Side-chain changes in a nanobody against a Ferrimonas MarR-family regulator

The target, a MarR-family DNA-binding transcriptional regulator from Ferrimonas: MAQAQLSKLMDAVEIFRDVYSEIPPQTCLMFMQVCQEEGCSIKDLQERFEMSQASASRNARLLSDRVHSGRQGLGLVELRIDEQDYRIKRAYLTEKGREIRDRLTNIV

The starting binder, a nanobody of 119 residues: EVQLVESGGGVVQPGGSLRLSCAASGFTFSIYAMSWVRQAPGKGPEWVSRIYGADGNAYYADSVKGRFTISRDNSKNTLYLQMNSLRPEDTALYYCARWSLGRKQYDSSSQGTLVTVSS

Predicted structure:
């Protein structure tokens, strides 16, 4: 019972590691929150997970298709500028992101 | 349909090199960790190497460390194994697979590619 539950948690961690073997825990948390509420802002994520602004920005960019200097991100979320306030960025799942969400939810 | 098609095997002398390829289709290649596995005649399968999706971190069986290099090109959905300093004991059928916690992912029609190292 407890061993079966831990096995499920290990499988979920391994799903993230399949994508990026040294994925930061905060990146996983941010991704899973976007899975529960698409369209949440980067500021909402920063506040919920008690991150610095720099950390939230860095983790959000890792989840997206592009990081600084043209390096490719994980492509799991898409960052869209809010229509009414261009200073706000909101996160939505990509097709790859939905595939990871589905794998995670099939475990738990 | 998930398909993994291996190529690049052949006959080579000890000390030689070969580069294997695995063409993937039917799934989102870039979000899966991939492995090479080999099976020598009369033996069970032996894990050779594993590479993760985005960061390119790679891991090797002790028997091949320093001689083999796994790599991937996510834009071409292709996995590679560069095999250098080949030895007779590397003779095996080589195939690629998706692996998670000891569970083999589906490998439709995978036949592998044969590597024979002999003088």
């Amino acid at each position: 019972m407890a061993q079966a539950q831990l096995s499920k948690l290990m499988d979920a961690v391994e799903i993230f590691r399949d994508v990026y073997s040294e994925i930061p825990p905060q990146t996983c948390l941010m991704f899973m929150q976007v899975c529960q509420e698409e369209g949440c802002s980067i500021k909402d994520l920063q506040e919920r997970f008690e991150m610095s602004q720099a950390s939230a920005s860095r983790n959000a960019r890792l989840l997206s298709d592009r990081v600084h200097s043209g390096r490719q991100g994980l492509g799991l979320v898409e960052l869209r500028i809010d229509e009414q306030d261009y200073r706000i960025k909101r996160a939505y799942l990509t097709e790859k992101g939905r595939e990871i969400r589905d794998r995670l939810t099939n475990i738990v | 349909e998930v398909q993994l098609v291996e190529s690049g095997g052949g006959v080579v002398q000890p000390g030689g090199s070969l580069r294997l390829s695995c063409a993937a289709s039917g799934f989102t290649f870039s979000i899966y960790a991939m492995s090479w596995v080999r099976q020598a005649p009369g033996k069970g399968p032996e894990w050779v190497s594993r590479i993760y999706g985005a960061d390119g971190n790679a891991y090797y069986a002790d028997s091949v460390k320093g001689r083999f290099t796994i790599s991937r090109d996510n834009s071409k959905n292709t996995l590679y194994l560069q095999m250098n300093s080949l030895r007779p004991e590397d003779t095996a059928l080589y195939y690629c697979a998706r692996w998670s916690l000891g569970r083999k992912q589906y490998d439709s029609s995978s036949q592998g590619t044969l590597v024979t190292v002999s003088s």

The site spans two helical stretches of the target, around E14 to V19 and E95 to R103, and the loop Y20 to E22. Binder residues T28, S30, I31 and Y32 face the second stretch, with I31 also reaching target V19. Binder A33, L101 and residues 52 to 57 meet the first stretch and the loop. Numbering is sequential along each chain and follows no antibody scheme. All structures and outcomes here are computed predictions, and none comes from an experiment.

1. Y52->R makes the modelled interface deteriorate sharply against the starting design, our first baseline. The tyrosine rests against target R17, D18 and S21, whereas the mutant cannot be placed reliably on the target. Losing the ring and bringing a positive charge near R17 may both contribute.

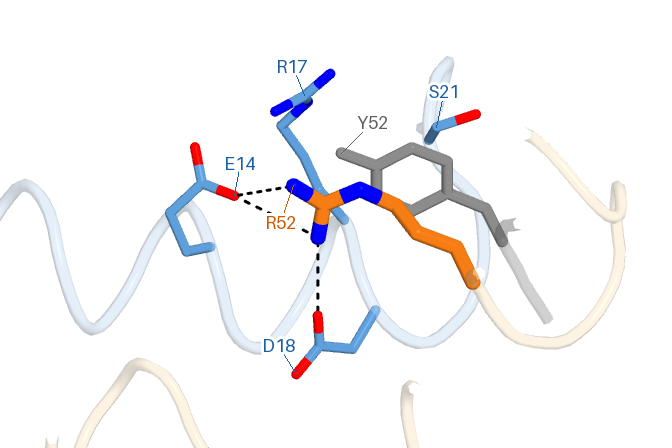
Y52->R, with the old side chain in gray, the new one in orange, and target E14, R17, D18 and S21 in blue. The close-ups each come from a single predicted structure, whose polar contacts are dashed; the discussion ignores those that don't recur across predictions.

2. With R50->N/G53->H, the modelled interface deteriorates severely, and no dependable docking emerges. Binder R50 has no consistent target partner, while G53 forms a backbone-to-backbone hydrogen bond with target D18. Histidine may crowd this close approach, but the two changes cannot be separated.

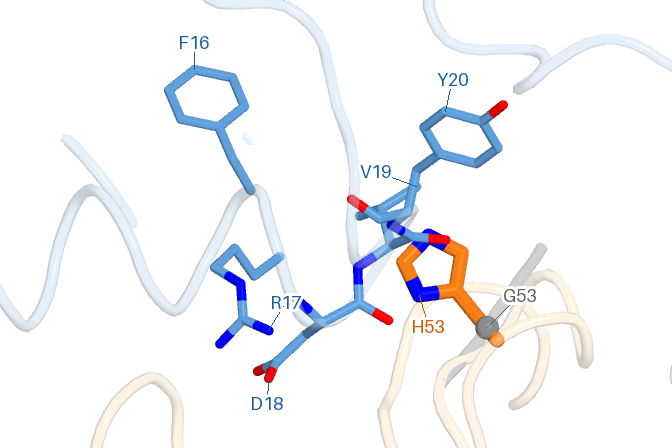
G53->H, with the mutant laid onto the earlier design's pose, beside target F16, R17, D18, V19 and Y20.

3. I31->N leaves the modelled interface about level, so the baseline stays. Isoleucine nestles among target V19, K96, E99 and I100. Asparagine still touches I100 and hydrogen-bonds to E99 and the K96 backbone, while its own backbone bonds to R103. The polar gains seem to offset the reduced hydrophobic contact.

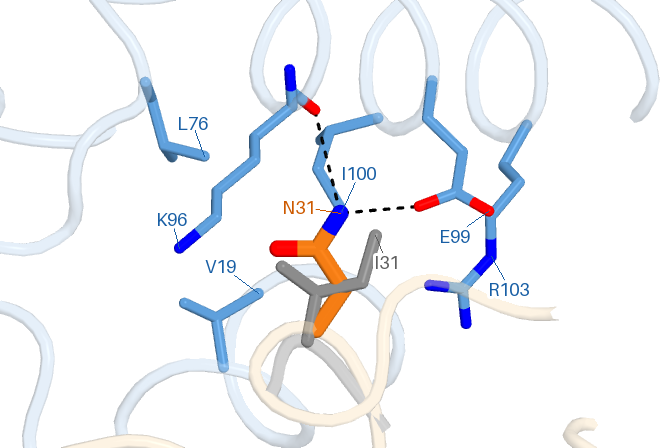
I31->N among target V19, L76, K96, E99, I100 and R103.

4. T28->Q/A33->R improves the modelled interface and becomes the baseline. Glutamine trades threonine's hydrogen bond with target E99 for one with E95, and lies against K96 and E99. Where alanine only touches target D18, arginine forms salt bridges with E14 and D18 and bonds to the E14 backbone, despite the nearby positive R17. Binder L101 also gains contact with target I15. Charge pairing is a plausible explanation, though neither change is tested alone.

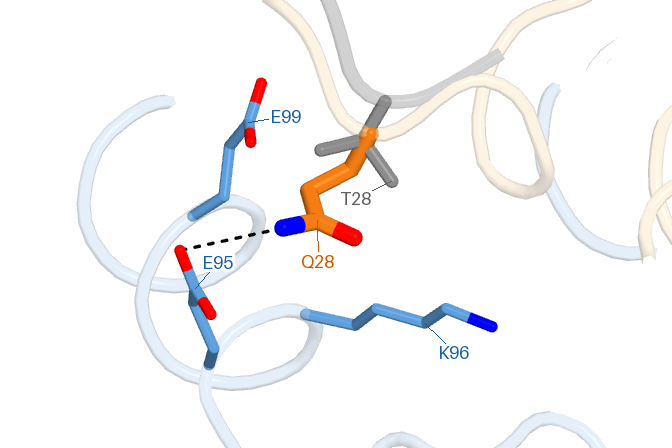
T28->Q beside target E95, K96 and E99.

5. After D55->N, the modelled interface deteriorates. Both side chains touch target Y20 and hydrogen-bond to S21, but asparagine loses the packing against S21 and the bond to its backbone. Contacts also shift at binder Y32, R33 and L101. Aspartate's two acceptor oxygens probably suit the loop's backbone NH groups better than an amide does.

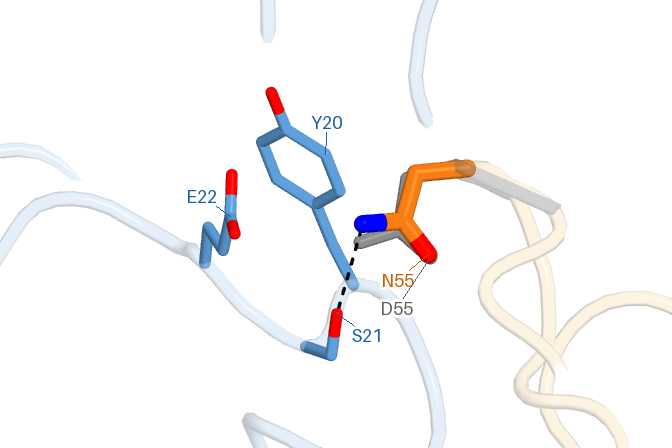
D55->N beside target Y20, S21 and E22.

6. R33->N brings a large deterioration of the modelled interface, leaving the binder's placement uncertain. Short, neutral asparagine cannot reproduce arginine's salt bridges with target E14 and D18. This suggests that reach and positive charge matter here, although it does not explain why the starting design docks with alanine.

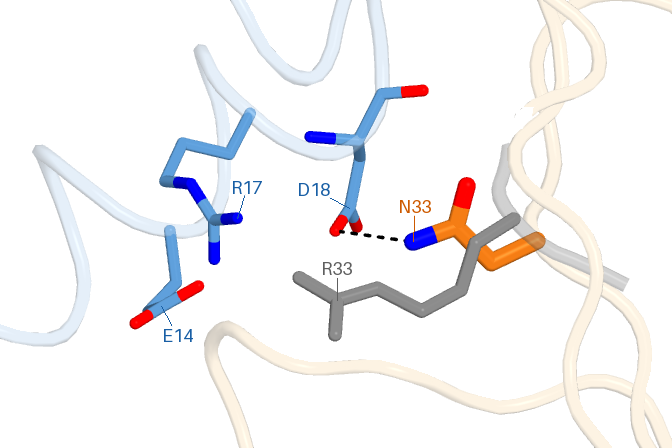
R33->N facing target E14, R17 and D18.

7. I31->N, now alongside Q28 and R33, improves the modelled interface and is kept. Asparagine again exchanges some hydrophobic contact for hydrogen bonds to target E99 and the K96 backbone. This time the backbone of binder Q28 also gains a bond to E99, which may account for the difference from mutant 3. The value of a change can depend on its neighbours.

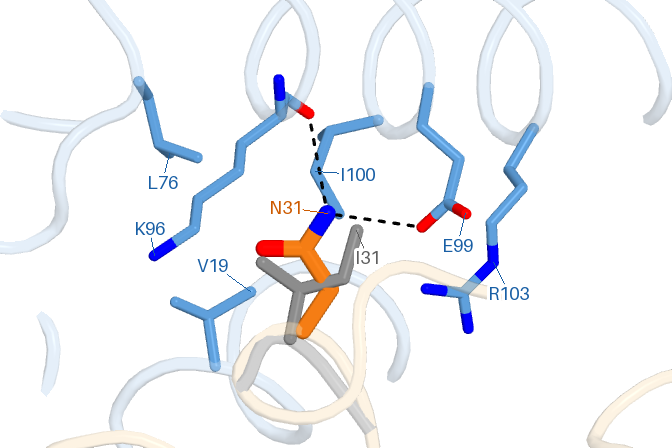
I31->N with target V19, L76, K96, E99, I100 and R103.

8. With G53->A, the modelled interface holds roughly steady, and the baseline retains glycine. Alanine preserves the backbone bond to target D18 and adds contact with V19. A methyl group apparently fits, but neither this contact nor those gained by nearby binder residues brings a clear benefit.

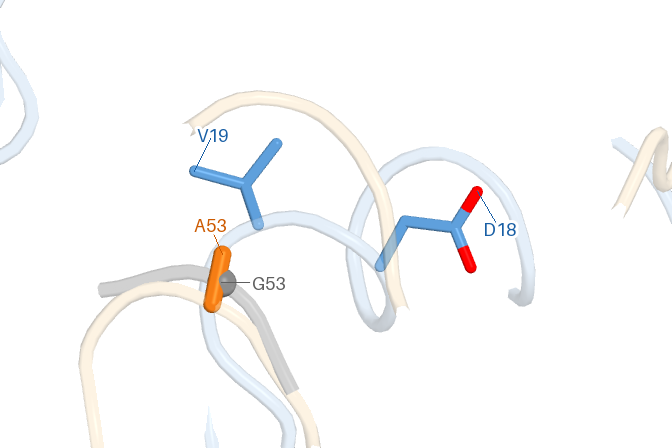
G53->A next to target D18 and V19.

9. N31->H/A54->N causes the modelled interface to deteriorate markedly. Histidine keeps the hydrogen bond to target E99 but loses the one to the K96 backbone. Binder Q28 and S30 also let go of K96, and Q28 loses its backbone bond to E99. N54 retains the backbone pairing with target V19, adds another bond there and reaches L74. The losses cluster around position 31, but either change could be responsible.

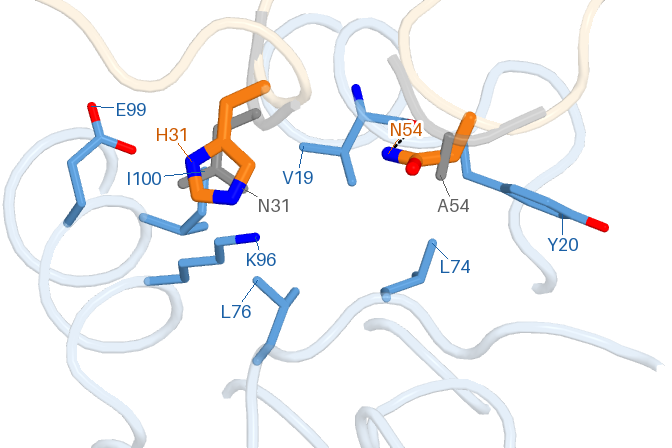
N31->H/A54->N amid target V19, Y20, L74, L76, K96, E99 and I100.

10. Under Y32->V, the modelled interface deteriorates steeply. Tyrosine lies against target E99 and R103 and hydrogen-bonds to E99, whereas valine merely grazes D18. The bond from the binder's Q28 backbone to E99 disappears too. Valine has no hydroxyl and seems too short to reach that helix.

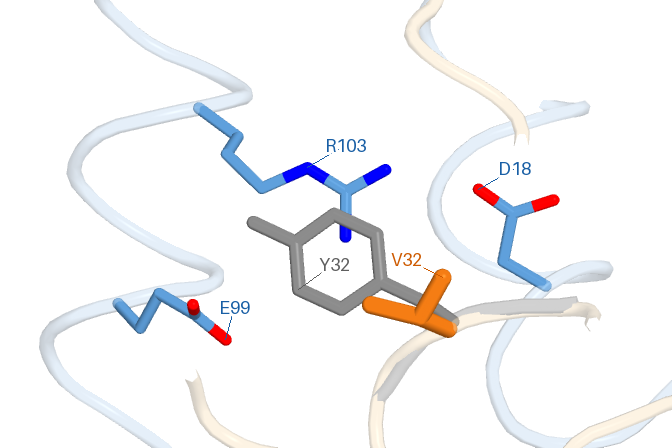
Y32->V near target D18, E99 and R103.

11. A54->M improves the modelled interface and joins the baseline. The backbone bond to target V19 survives, and the longer side chain now settles against V19, Q72 and L74. Binder D55 also gains a bond to the backbone of target E22. Flexible methionine probably covers a partly hydrophobic surface beyond alanine's reach.

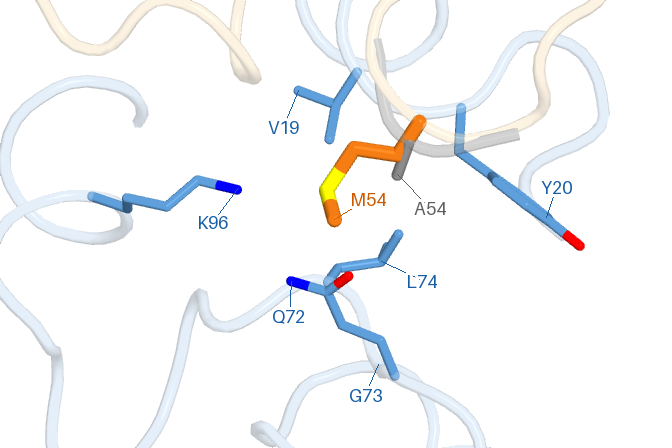
A54->M among target V19, Y20, Q72, G73, L74 and K96.

12. When D55->N is made on this baseline, the modelled interface deteriorates greatly. Aspartate here bonds to the backbones of both target S21 and E22. Asparagine loses both bonds, keeping only the Y20 contact and a bond to the S21 side chain. Having more to lose may explain why the penalty exceeds that in mutant 5.

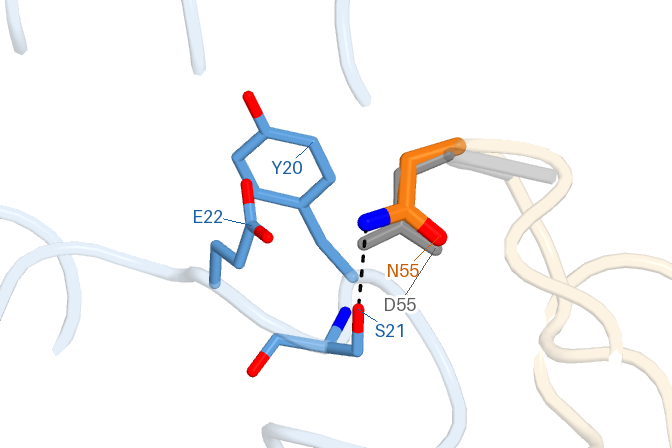
D55->N alongside target Y20, S21 and E22.

13. G53->D produces a severe deterioration of the modelled interface, with no trustworthy arrangement of the two proteins. Glycine sits close enough to target D18 for their backbones to bond, so aspartate probably brings both crowding and repulsion between negative charges.

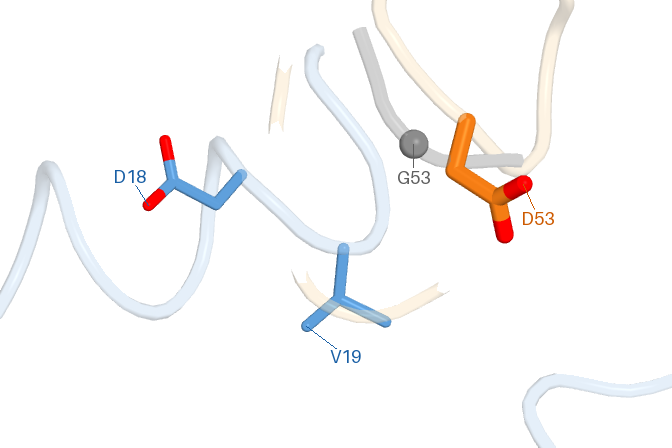
G53->D next to target D18 and V19.

14. With G53->Y, the modelled interface deteriorates sharply. Tyrosine touches target V19 and L74 and hydrogen-bonds to Q72 and the G73 backbone, but the backbone bond to D18 is gone. Binder Y52, M54 and D55 lose their packing against target D18, V19 and S21, respectively. The ring appears to win its contacts by disturbing those of its neighbours.

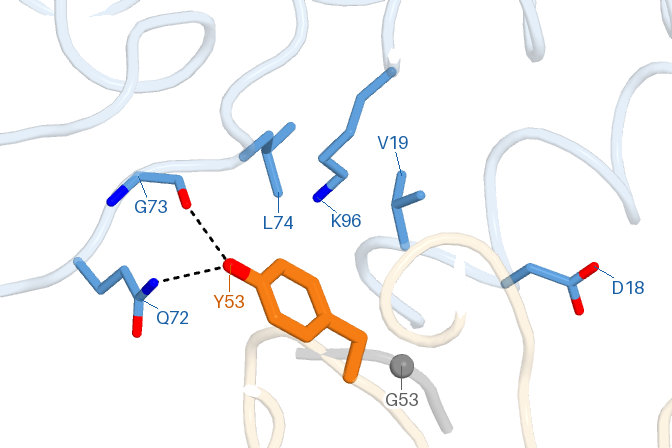
G53->Y among target D18, V19, Q72, G73, L74 and K96.

15. S30->R/N31->Y makes the modelled interface deteriorate heavily. Serine's hydrogen bond to target K96 gives way to a positive charge beside that lysine. Y31 reaches target L76 and the L74 backbone but gives up asparagine's bonds to E99 and the K96 backbone. Binder Q28 and Y32 lose their bonds to E99 as well. Repulsion and bulk are both plausible causes, and this pair cannot distinguish them.

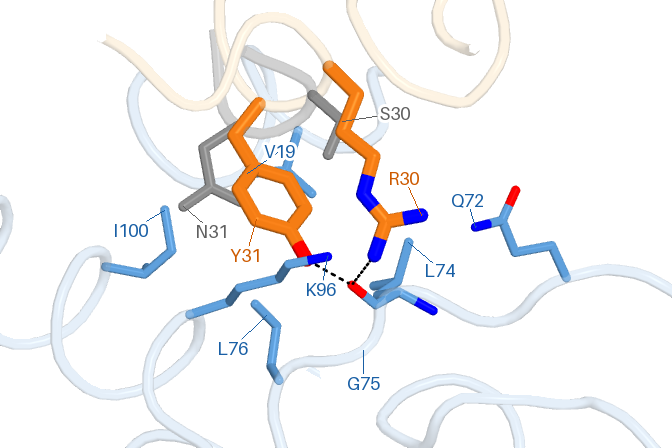
S30->R/N31->Y with target V19, Q72, L74, G75, L76, K96 and I100.

16. Following N31->M/Y32->N, the modelled interface deteriorates. Methionine fits against target V19, L76, K96 and I100 but lacks asparagine's side-chain hydrogen bonds. N32 only brushes target D18 and R103, and tyrosine's hold on E99 is lost. Losing the bonds to E99 is a likely cause, though each change's share is unknown.

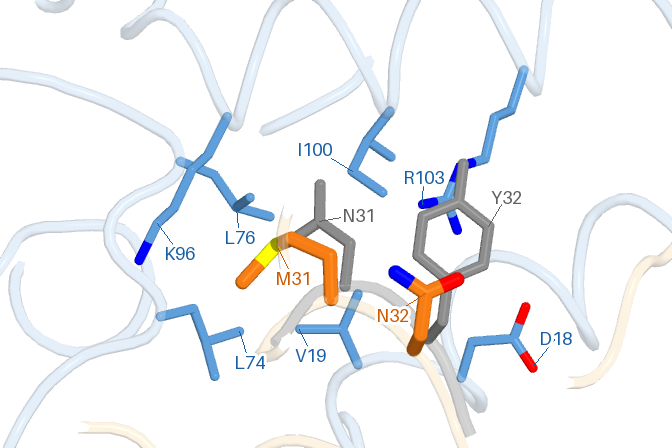
N31->M/Y32->N amid target D18, V19, L74, L76, K96, I100 and R103.

The best design overall is mutant 11, carrying T28->Q/I31->N/A33->R/A54->M. Its modelled interface is greatly improved over the start and is predicted with moderate confidence.

Its sequence: EVQLVESGGGVVQPGGSLRLSCAASGFQFSNYRMSWVRQAPGKGPEWVSRIYGMDGNAYYADSVKGRFTISRDNSKNTLYLQMNSLRPEDTALYYCARWSLGRKQYDSSSQGTLVTVSS

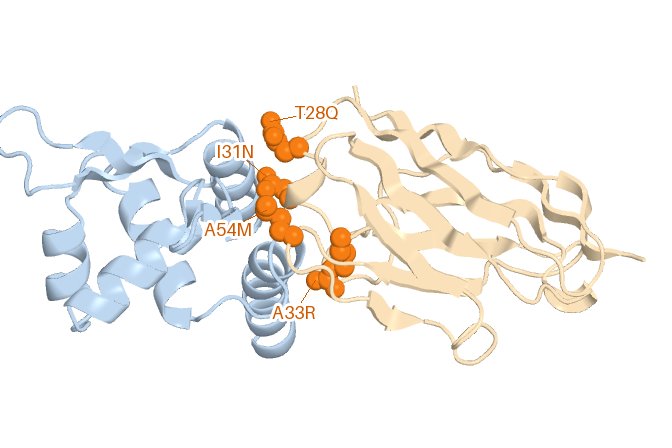
The final complex, with the target in pale blue, the binder in pale orange and the side chains that differ from the start as orange spheres.

What does this target want from a binder? Along the target helix bearing K96, E99 and R103, the predictions favor a hydrogen-bonding set of binder residues: Q28, S30, a compact N31 and an aromatic Y32. Opposite target E14 and D18, they favor a long, positive arginine at binder position 33. Along target R17 to E22, they favor tyrosine at binder position 52, glycine or alanine at 53, a hydrophobic methionine at 54 reaching toward target L74, and aspartate at 55 to accept bonds from the loop backbone.

The predictions argue against bulk or negative charge at binder position 53, arginine at 52, asparagine at 33 or 55, and a short side chain at 32. Less certainly, because the evidence comes from paired changes, they also disfavor a positive charge at 30 and a ring at 31.